Biochemist: Which surface of the target, a bacterial AraC family transcriptional regulator, does this nanobody cover?

Target: MSLKISALRNLSAENTTYKQQLQEVQKLMAINYIKNYHIEIDEVAYLIGYSETSSFLRAFKKWTGQTITEFKETY

Starting nanobody: QVQLVESGGGLVQAGGSLRLSCAASGRTFRAFIVGWFRQAPGKEREIVGAIGIKGGLPYYADSVRGRVTISRDYAQNTVYLQMNSLKPEDTAVYYCAAFARPPGASDDDGGYLAYWGQGTQVTVSS

Computed backbone of the complex, before any changes:
Amino acid sequence: MSLKISALRNLSAENTTYKQQLQEVQKLMAINYIKNYHIEIDEVAYLIGYSETSSFLRAFKKWTGQTITEFKETY
Amino acid sequence: QVQLVESGGGLVQAGGSLRLSCAASGRTFRAFIVGWFRQAPGKEREIVGAIGIKGGLPYYADSVRGRVTISRDYAQNTVYLQMNSLKPEDTAVYYCAAFARPPGASDDDGGYLAYWGQGTQVTVSS
Repeated sequence: MSLKISALRNLSAENTTYKQQLQEVQKLMAINYIKNYHIEIDEVAYLIGYSETSSFLRAFKKWTGQTITEFKETY
Repeated sequence: QVQLVESGGGLVQAGGSLRLSCAASGRTFRAFIVGWFRQAPGKEREIVGAIGIKGGLPYYADSVRGRVTISRDYAQNTVYLQMNSLKPEDTAVYYCAAFARPPGASDDDGGYLAYWGQGTQVTVSS
């Protein structure tokens, strides 16, 4: 077992973990703003680091499996 | 280059309070979220809470909700984690992380830069 292979896998796993942690943070913050504070969707996108609302909407569906409208129907 | 420094950790009795600081240095700070994380011995790093740099209300993990407050000081480029009613289970190394987009990156390219501090130890004795 090569140290090079182990080092590469460790770096890749850490990079994946950081990306997953950011997306989870963004998802949790978005849900909190929408569910508990009724913040407008354009503002939610801005607050969590999106420059365009359409990009946020695509991400939200990817994270939750639901559109914003579908998500709100469960409250 | 962005550097994050946590401070404010230490030894405290159960029921006590600590305020942790996450100070950023560096002129081109493009972070949009700062998160607080912790890692206890033998456990994976877990989120404690997060705050948007541009504004908005903080997020708190259920395990700490009601006991912590995250705030920001834009003039000092610092984010705080105020922890109250500390329990031995809160013993961990606490890290802050700043999440930013690379210059010129679009929202959809999925590229992120993560800047982590070195961590500050919090030990809560019974």

Structural biologist: A helical face running from the target's Y18 to Y37, and a patch from Y46 to R58 that includes a loop. Numbering is sequential along each chain, not an antibody scheme. All structures and binding effects here come from computation, not measurement.

Biochemist: The first step is Y112Q, in the binder's CDR3, where tyrosine rests on target L22. Does it lose or gain affinity?

Structural biologist: Neither, by prediction, so the starting design remains the running best. Glutamine only grazes target Q26, and binder D108 loses its hydrogen bond to target S55. The ring seems dispensable in this pose.

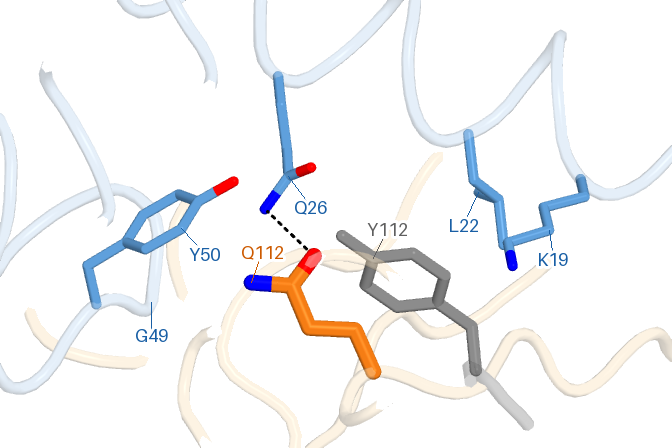
Y112Q near target L22 and Q26, with the old side chain gray, the new one orange and target residues blue. The close-ups each come from a single predicted structure, whose polar contacts are dashed; the text follows the consensus of the predictions, so the two can differ.

Biochemist: Take Y59R in CDR2, with R101L and D108N in CDR3. Y59 lies against target L28, R101 hydrogen-bonds to target G49's backbone, and D108 pairs with target S55 and R58. Is this a poorer binder than the running best?

Structural biologist: Yes, far poorer in the prediction, with no reliable pose. Removing a salt bridge and putting charge beside a leucine could both hurt, but I can't separate the replacements.

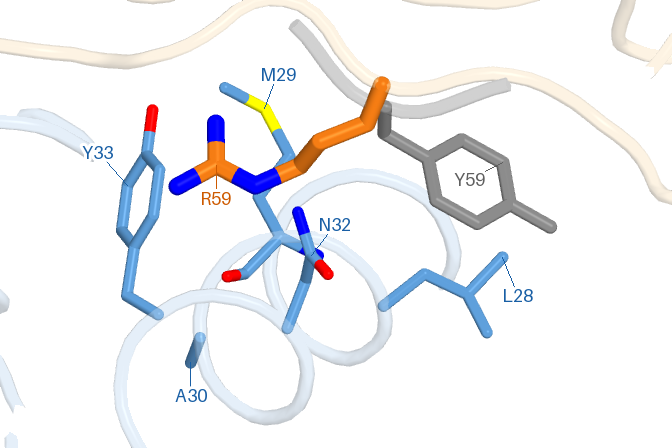
Y59R laid onto the earlier pose, near target L28, M29 and N32.

Biochemist: Now G56Q, F99Y and D107Q. G56 brushes target Y33 and L47, F99 touches target L22, and D107 hydrogen-bonds to target S51 and E52. My colleague expects weaker binding. Do you?

Structural biologist: No, predicted binding is comparable, and the running best stands. Q56 finds no lasting partner, Y99 keeps target L22, and Q107 still reaches target Y50 and S51. Preserving a ring and a hydrogen-bonding group may suffice.

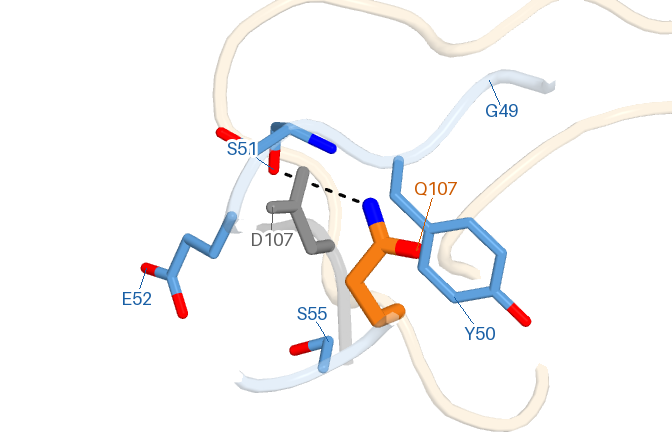
D107Q beside target Y50, S51 and E52.

Biochemist: A100G changes a CDR3 alanine with no stable target contact. Should it keep, gain or lose binding?

Structural biologist: It is predicted to gain a great deal, and becomes the running best. Glycine hardly touches target L22, but the pose moves: binder R101 settles on L22 and W116 hydrogen-bonds to target Q21, while F32 and I33 give up contacts. Losing the methyl group may let CDR3 seat better.

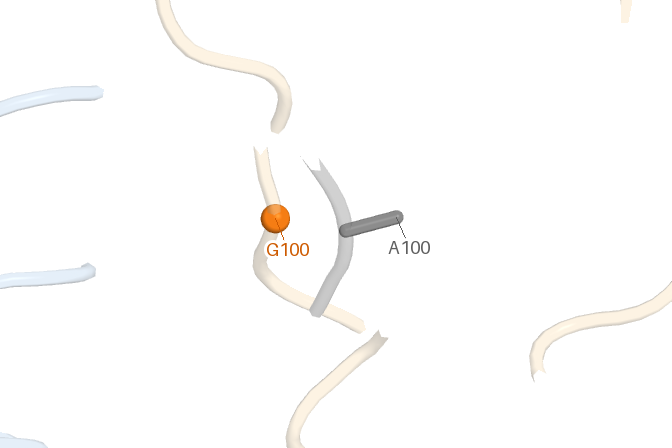
A100G, with no target residue close enough to draw.

Biochemist: L113I alters a CDR3 leucine that just brushes target Y18. Does affinity fall or rise?

Structural biologist: Computed affinity falls sharply. Isoleucine makes no lasting contact, and binder R101 leaves target L22. So faint a contact explains little; perhaps branching near the backbone distorts the loop.

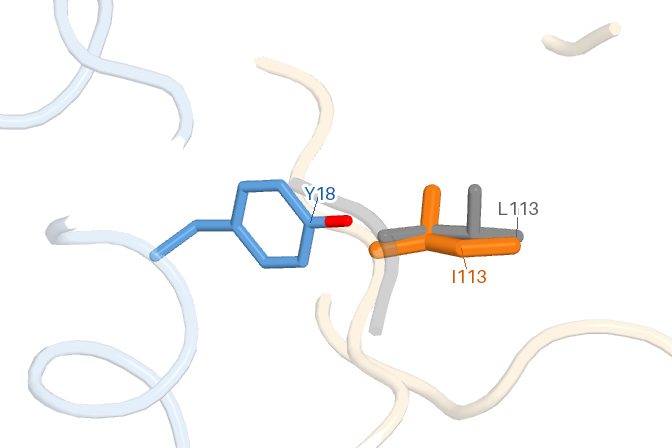
L113I near target Y18.

Biochemist: Consider G56M, L57M and D107R. G56 skims target Y33 and L47, L57 holds target Y33 and Y37, and D107 bonds to target S51, E52 and S55. A poorer binder?

Structural biologist: Yes, much poorer as modelled. M56 only skims target Y33, and M57 spreads over target Y33, Y37 and I39, but R107 loses the hydrogen bonds. Arginine probably cannot accept backbone hydrogen bonds as aspartate can, though the methionines may share the blame.

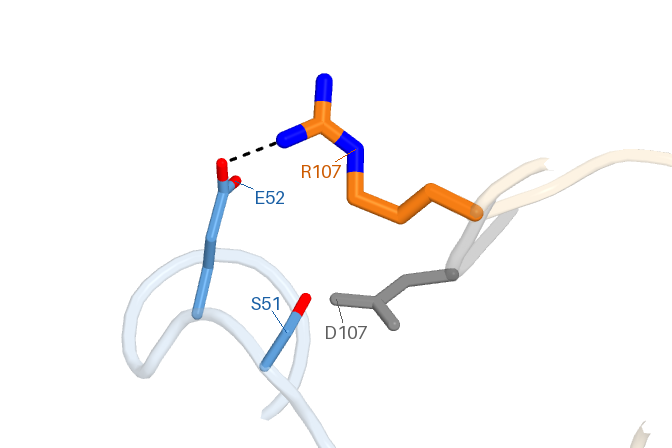
D107R near target S51 and E52, with the old binder laid onto the new pose.

Biochemist: In CDR2, K54 lightly touches target Y46 and L47. Is my colleague right that K54R binds more weakly?

Structural biologist: No, it is predicted to bind comparably, and isn't kept. Arginine lies against target Y46 and hydrogen-bonds to its backbone, which apparently adds little here.

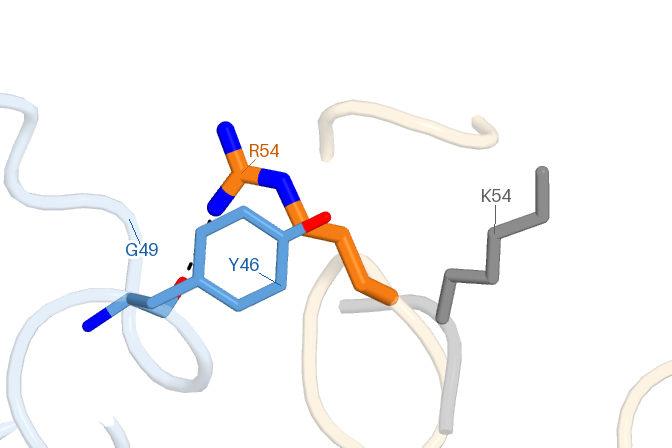
K54R beside target Y46 and G49.

Biochemist: Combine K54R with I53G and P102R. Besides the lysine's light contacts, I53 shares a backbone hydrogen bond with target L47, while P102 has no steady partner. Is binding kept, gained or lost?

Structural biologist: A gain is predicted, and all three join the running best. Neither G53 nor R102 holds the target, but R54 now bonds to the backbones of target Y46 and Y50 and lies against Y46 and G49. Glycine may free the arginine to reach further, although I can't separate its effect from P102R.

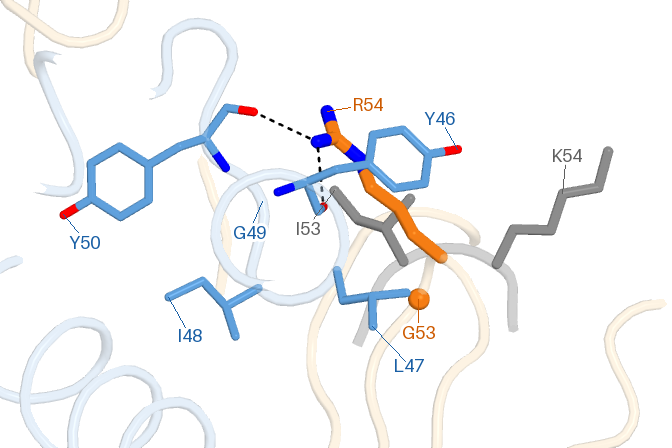
K54R and I53G beside target Y46, L47, G49 and Y50.

Biochemist: R54N replaces that arginine bridging target Y46 and Y50. Does it lose or gain affinity?

Structural biologist: It loses predicted affinity. Asparagine keeps target Y46 but misses G49 and Y50, probably being too short to span the loop.

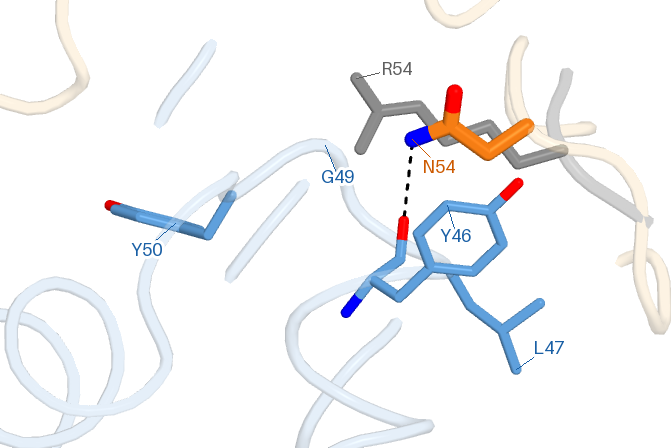
R54N near target Y46, G49 and Y50.

Biochemist: Next come R54M, F99V and Y112I. R54 grips the target loop, F99 covers target Q21, L22 and V25, and Y112 now covers target Y18, K19 and L22. Is this variant poorer?

Structural biologist: Yes, far poorer by computation. M54 merely grazes target L47, V99 meets target L22 and Q26, and I112 moves to target Q23. Hydrophobicity alone seems no substitute for two rings and a hydrogen-bond donor.

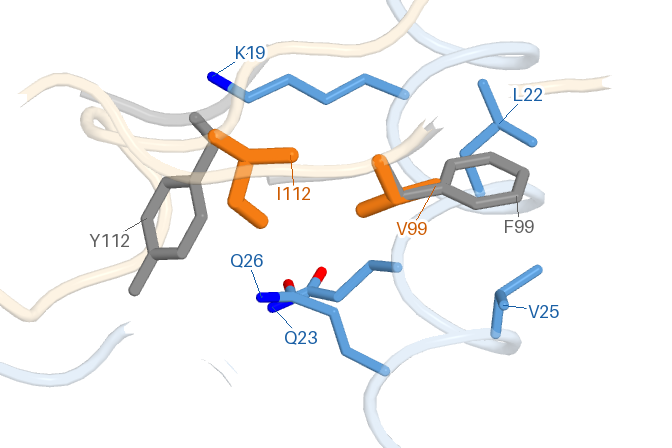
Y112I and F99V near target L22, Q23 and Q26, with the old binder laid onto the new pose.

Biochemist: At those same positions, facing the same loop and helix, my colleague expects R54A, F99M and Y112D to weaken binding. Do you agree?

Structural biologist: Yes, the predicted loss is large. A54 scarcely reaches target L47, M99 keeps only target L22, and D112 only target K19. An acid beside that lysine apparently cannot offset the combined losses.

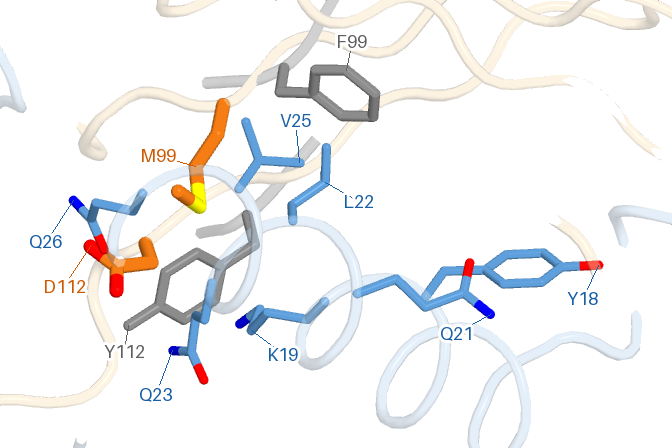
Y112D and F99M near target Y18, K19 and L22.

Biochemist: What about I33M, F99T and A114F? I33, in CDR1, touches target M29, F99 covers target Q21, L22 and V25, and A114 meets target Y18. Keep, gain or lose?

Structural biologist: A heavy loss is expected. M33 adds target V25, Q26 and I48, T99 meets target L22 and Q26, and F114 moves to target K19 and L22. Binder R54 loses part of its grip, so the new packing may come at the loop's expense.

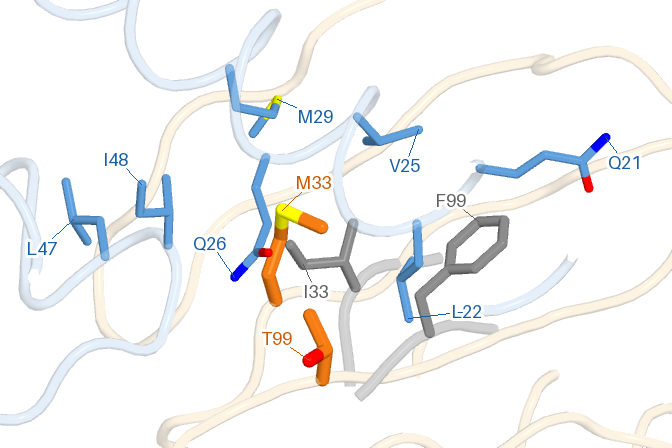
I33M and F99T near target L22, V25, Q26 and M29.

Biochemist: Take G52P, Y112L and L113Y. G52 grazes target M29, Y112 spans target Y18, K19 and L22, and L113 brushes target Y18. Which way does affinity go?

Structural biologist: Far down, in the prediction. P52 meets target M29 and L47, but L112 loses target Y18 and Y113 finds no stable contact. Proline might also stiffen CDR2 unhelpfully; no single replacement can be blamed.

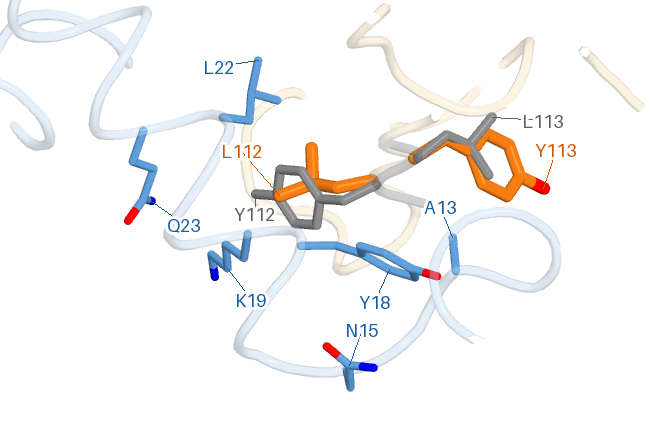
Y112L and L113Y near target Y18, K19 and L22.

Biochemist: Now R102K, Y112W and A114P. R102 has no steady partner, while Y112 and A114 flank target Y18. Is the variant a poorer binder?

Structural biologist: Yes, much poorer as computed. K102 stays free and P114 keeps target Y18, but W112 turns to target L22 and G49, and binder R54 loses both backbone bonds. The larger ring may displace the binder.

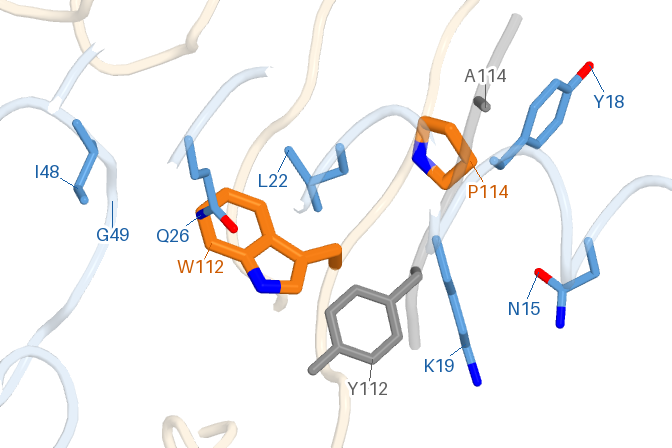
Y112W and A114P near target Y18, L22 and G49.

Biochemist: F99I alone changes the ring on target Q21, L22 and V25. Does it bind more weakly, as my colleague suspects?

Structural biologist: Yes, far more weakly by prediction. Isoleucine retains only target L22, and binder R54 loses its backbone bonds as the pose moves. A broad aromatic face here probably positions the whole binder.

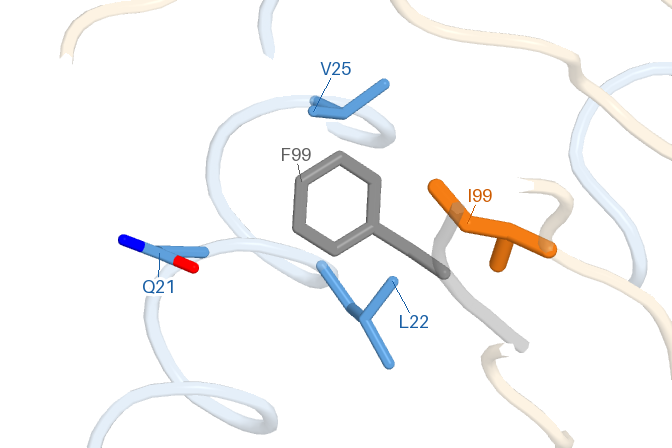
F99I against target Q21, L22 and V25.

Biochemist: Consider L57I, Y59V and A114P. L57 holds target Y33 and Y37, Y59 rests on target L28 and N32, and A114 on target Y18. Is binding kept, gained or lost?

Structural biologist: Much is predicted to be lost. I57 and P114 keep their partners, and V59 adds target M29 and Y33, yet binder R101 leaves target L22 and W116 loses its bond to target Q21. Proline may reshape CDR3, but it is never changed alone.

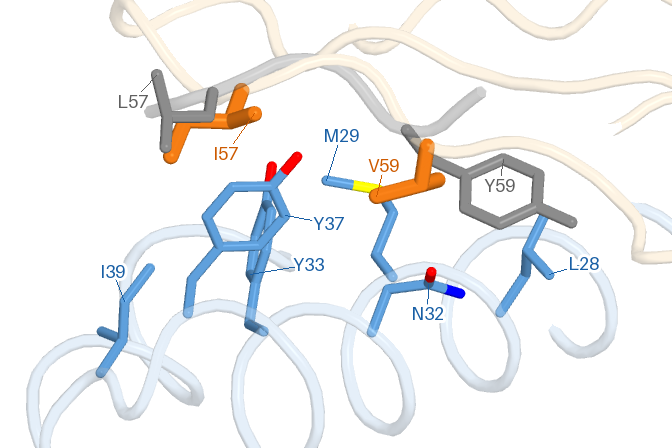
Y59V and L57I near target L28, N32, Y33 and Y37.

Biochemist: A50L, L57V and Y59Q all lie in CDR2. A50 skims target V25 and M29, L57 holds target Y33 and Y37, and Y59 touches target L28 and N32. Does affinity drop or rise?

Structural biologist: Neither, as modelled, so the running best stays. L50 nestles against target L3, V25 and M29, V57 keeps its partners, and Q59 hydrogen-bonds to target N32 and M29's backbone. These additions may only offset the contacts lost with target L28.

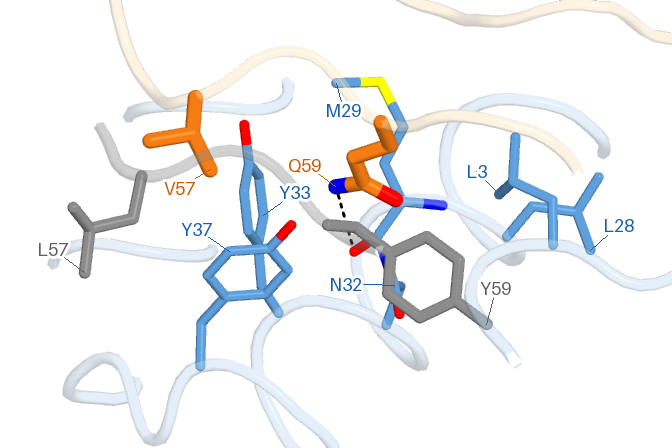
Y59Q and L57V near target M29, N32, Y33 and Y37.

Biochemist: Y112W by itself replaces the tyrosine on target Y18, K19 and L22. Is it a poorer binder?

Structural biologist: Yes, the prediction is far poorer. Tryptophan keeps target L22 but swings toward G49 and Y50, while binder F99 loses target Q21 and V25. The bulkier ring seems to unseat its neighbors.

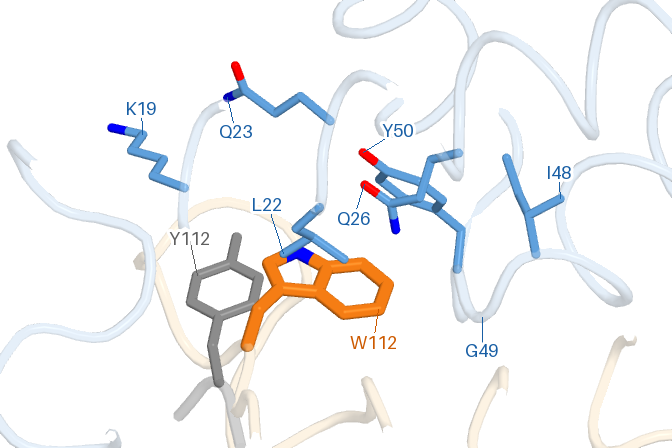
Y112W near target K19, L22, G49 and Y50.

Biochemist: Which design is best overall?

Structural biologist: The one carrying I53G, K54R, A100G and P102R, with a confidently modelled interface and far better predicted binding than the start.

Final nanobody: QVQLVESGGGLVQAGGSLRLSCAASGRTFRAFIVGWFRQAPGKEREIVGAIGGRGGLPYYADSVRGRVTISRDYAQNTVYLQMNSLKPEDTAVYYCAAFGRRPGASDDDGGYLAYWGQGTQVTVSS

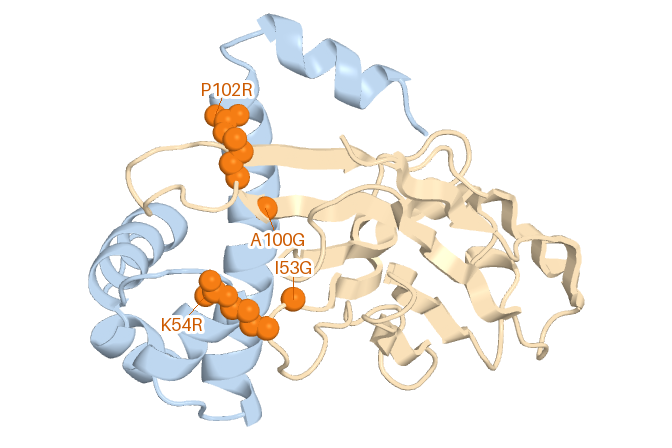
The final complex, with the target pale blue, the binder pale orange and changed side chains as orange spheres.

Biochemist: What does this target want from a binder?

Structural biologist: On the helix around target L22, the predictions favor an aromatic ring at binder 99 and, in the final pose, tyrosine at 112, supported by G100, R101, L113 and W116. At the target loop, they favor a long hydrogen-bond donor, R54, in the company of G53 and R102. Binder D107 accepts hydrogen bonds around target S51, and D108 pairs with target R58, though neither is changed alone. Binder 57 and 59 cover target L28 to Y37 and can tolerate some variation.

They disfavor shortening 54, removing the ring at 99, tryptophan at 112 and isoleucine at 113. Above all, they caution against adding contacts in one place while loosening the hold on the target's L22 helix or its loop.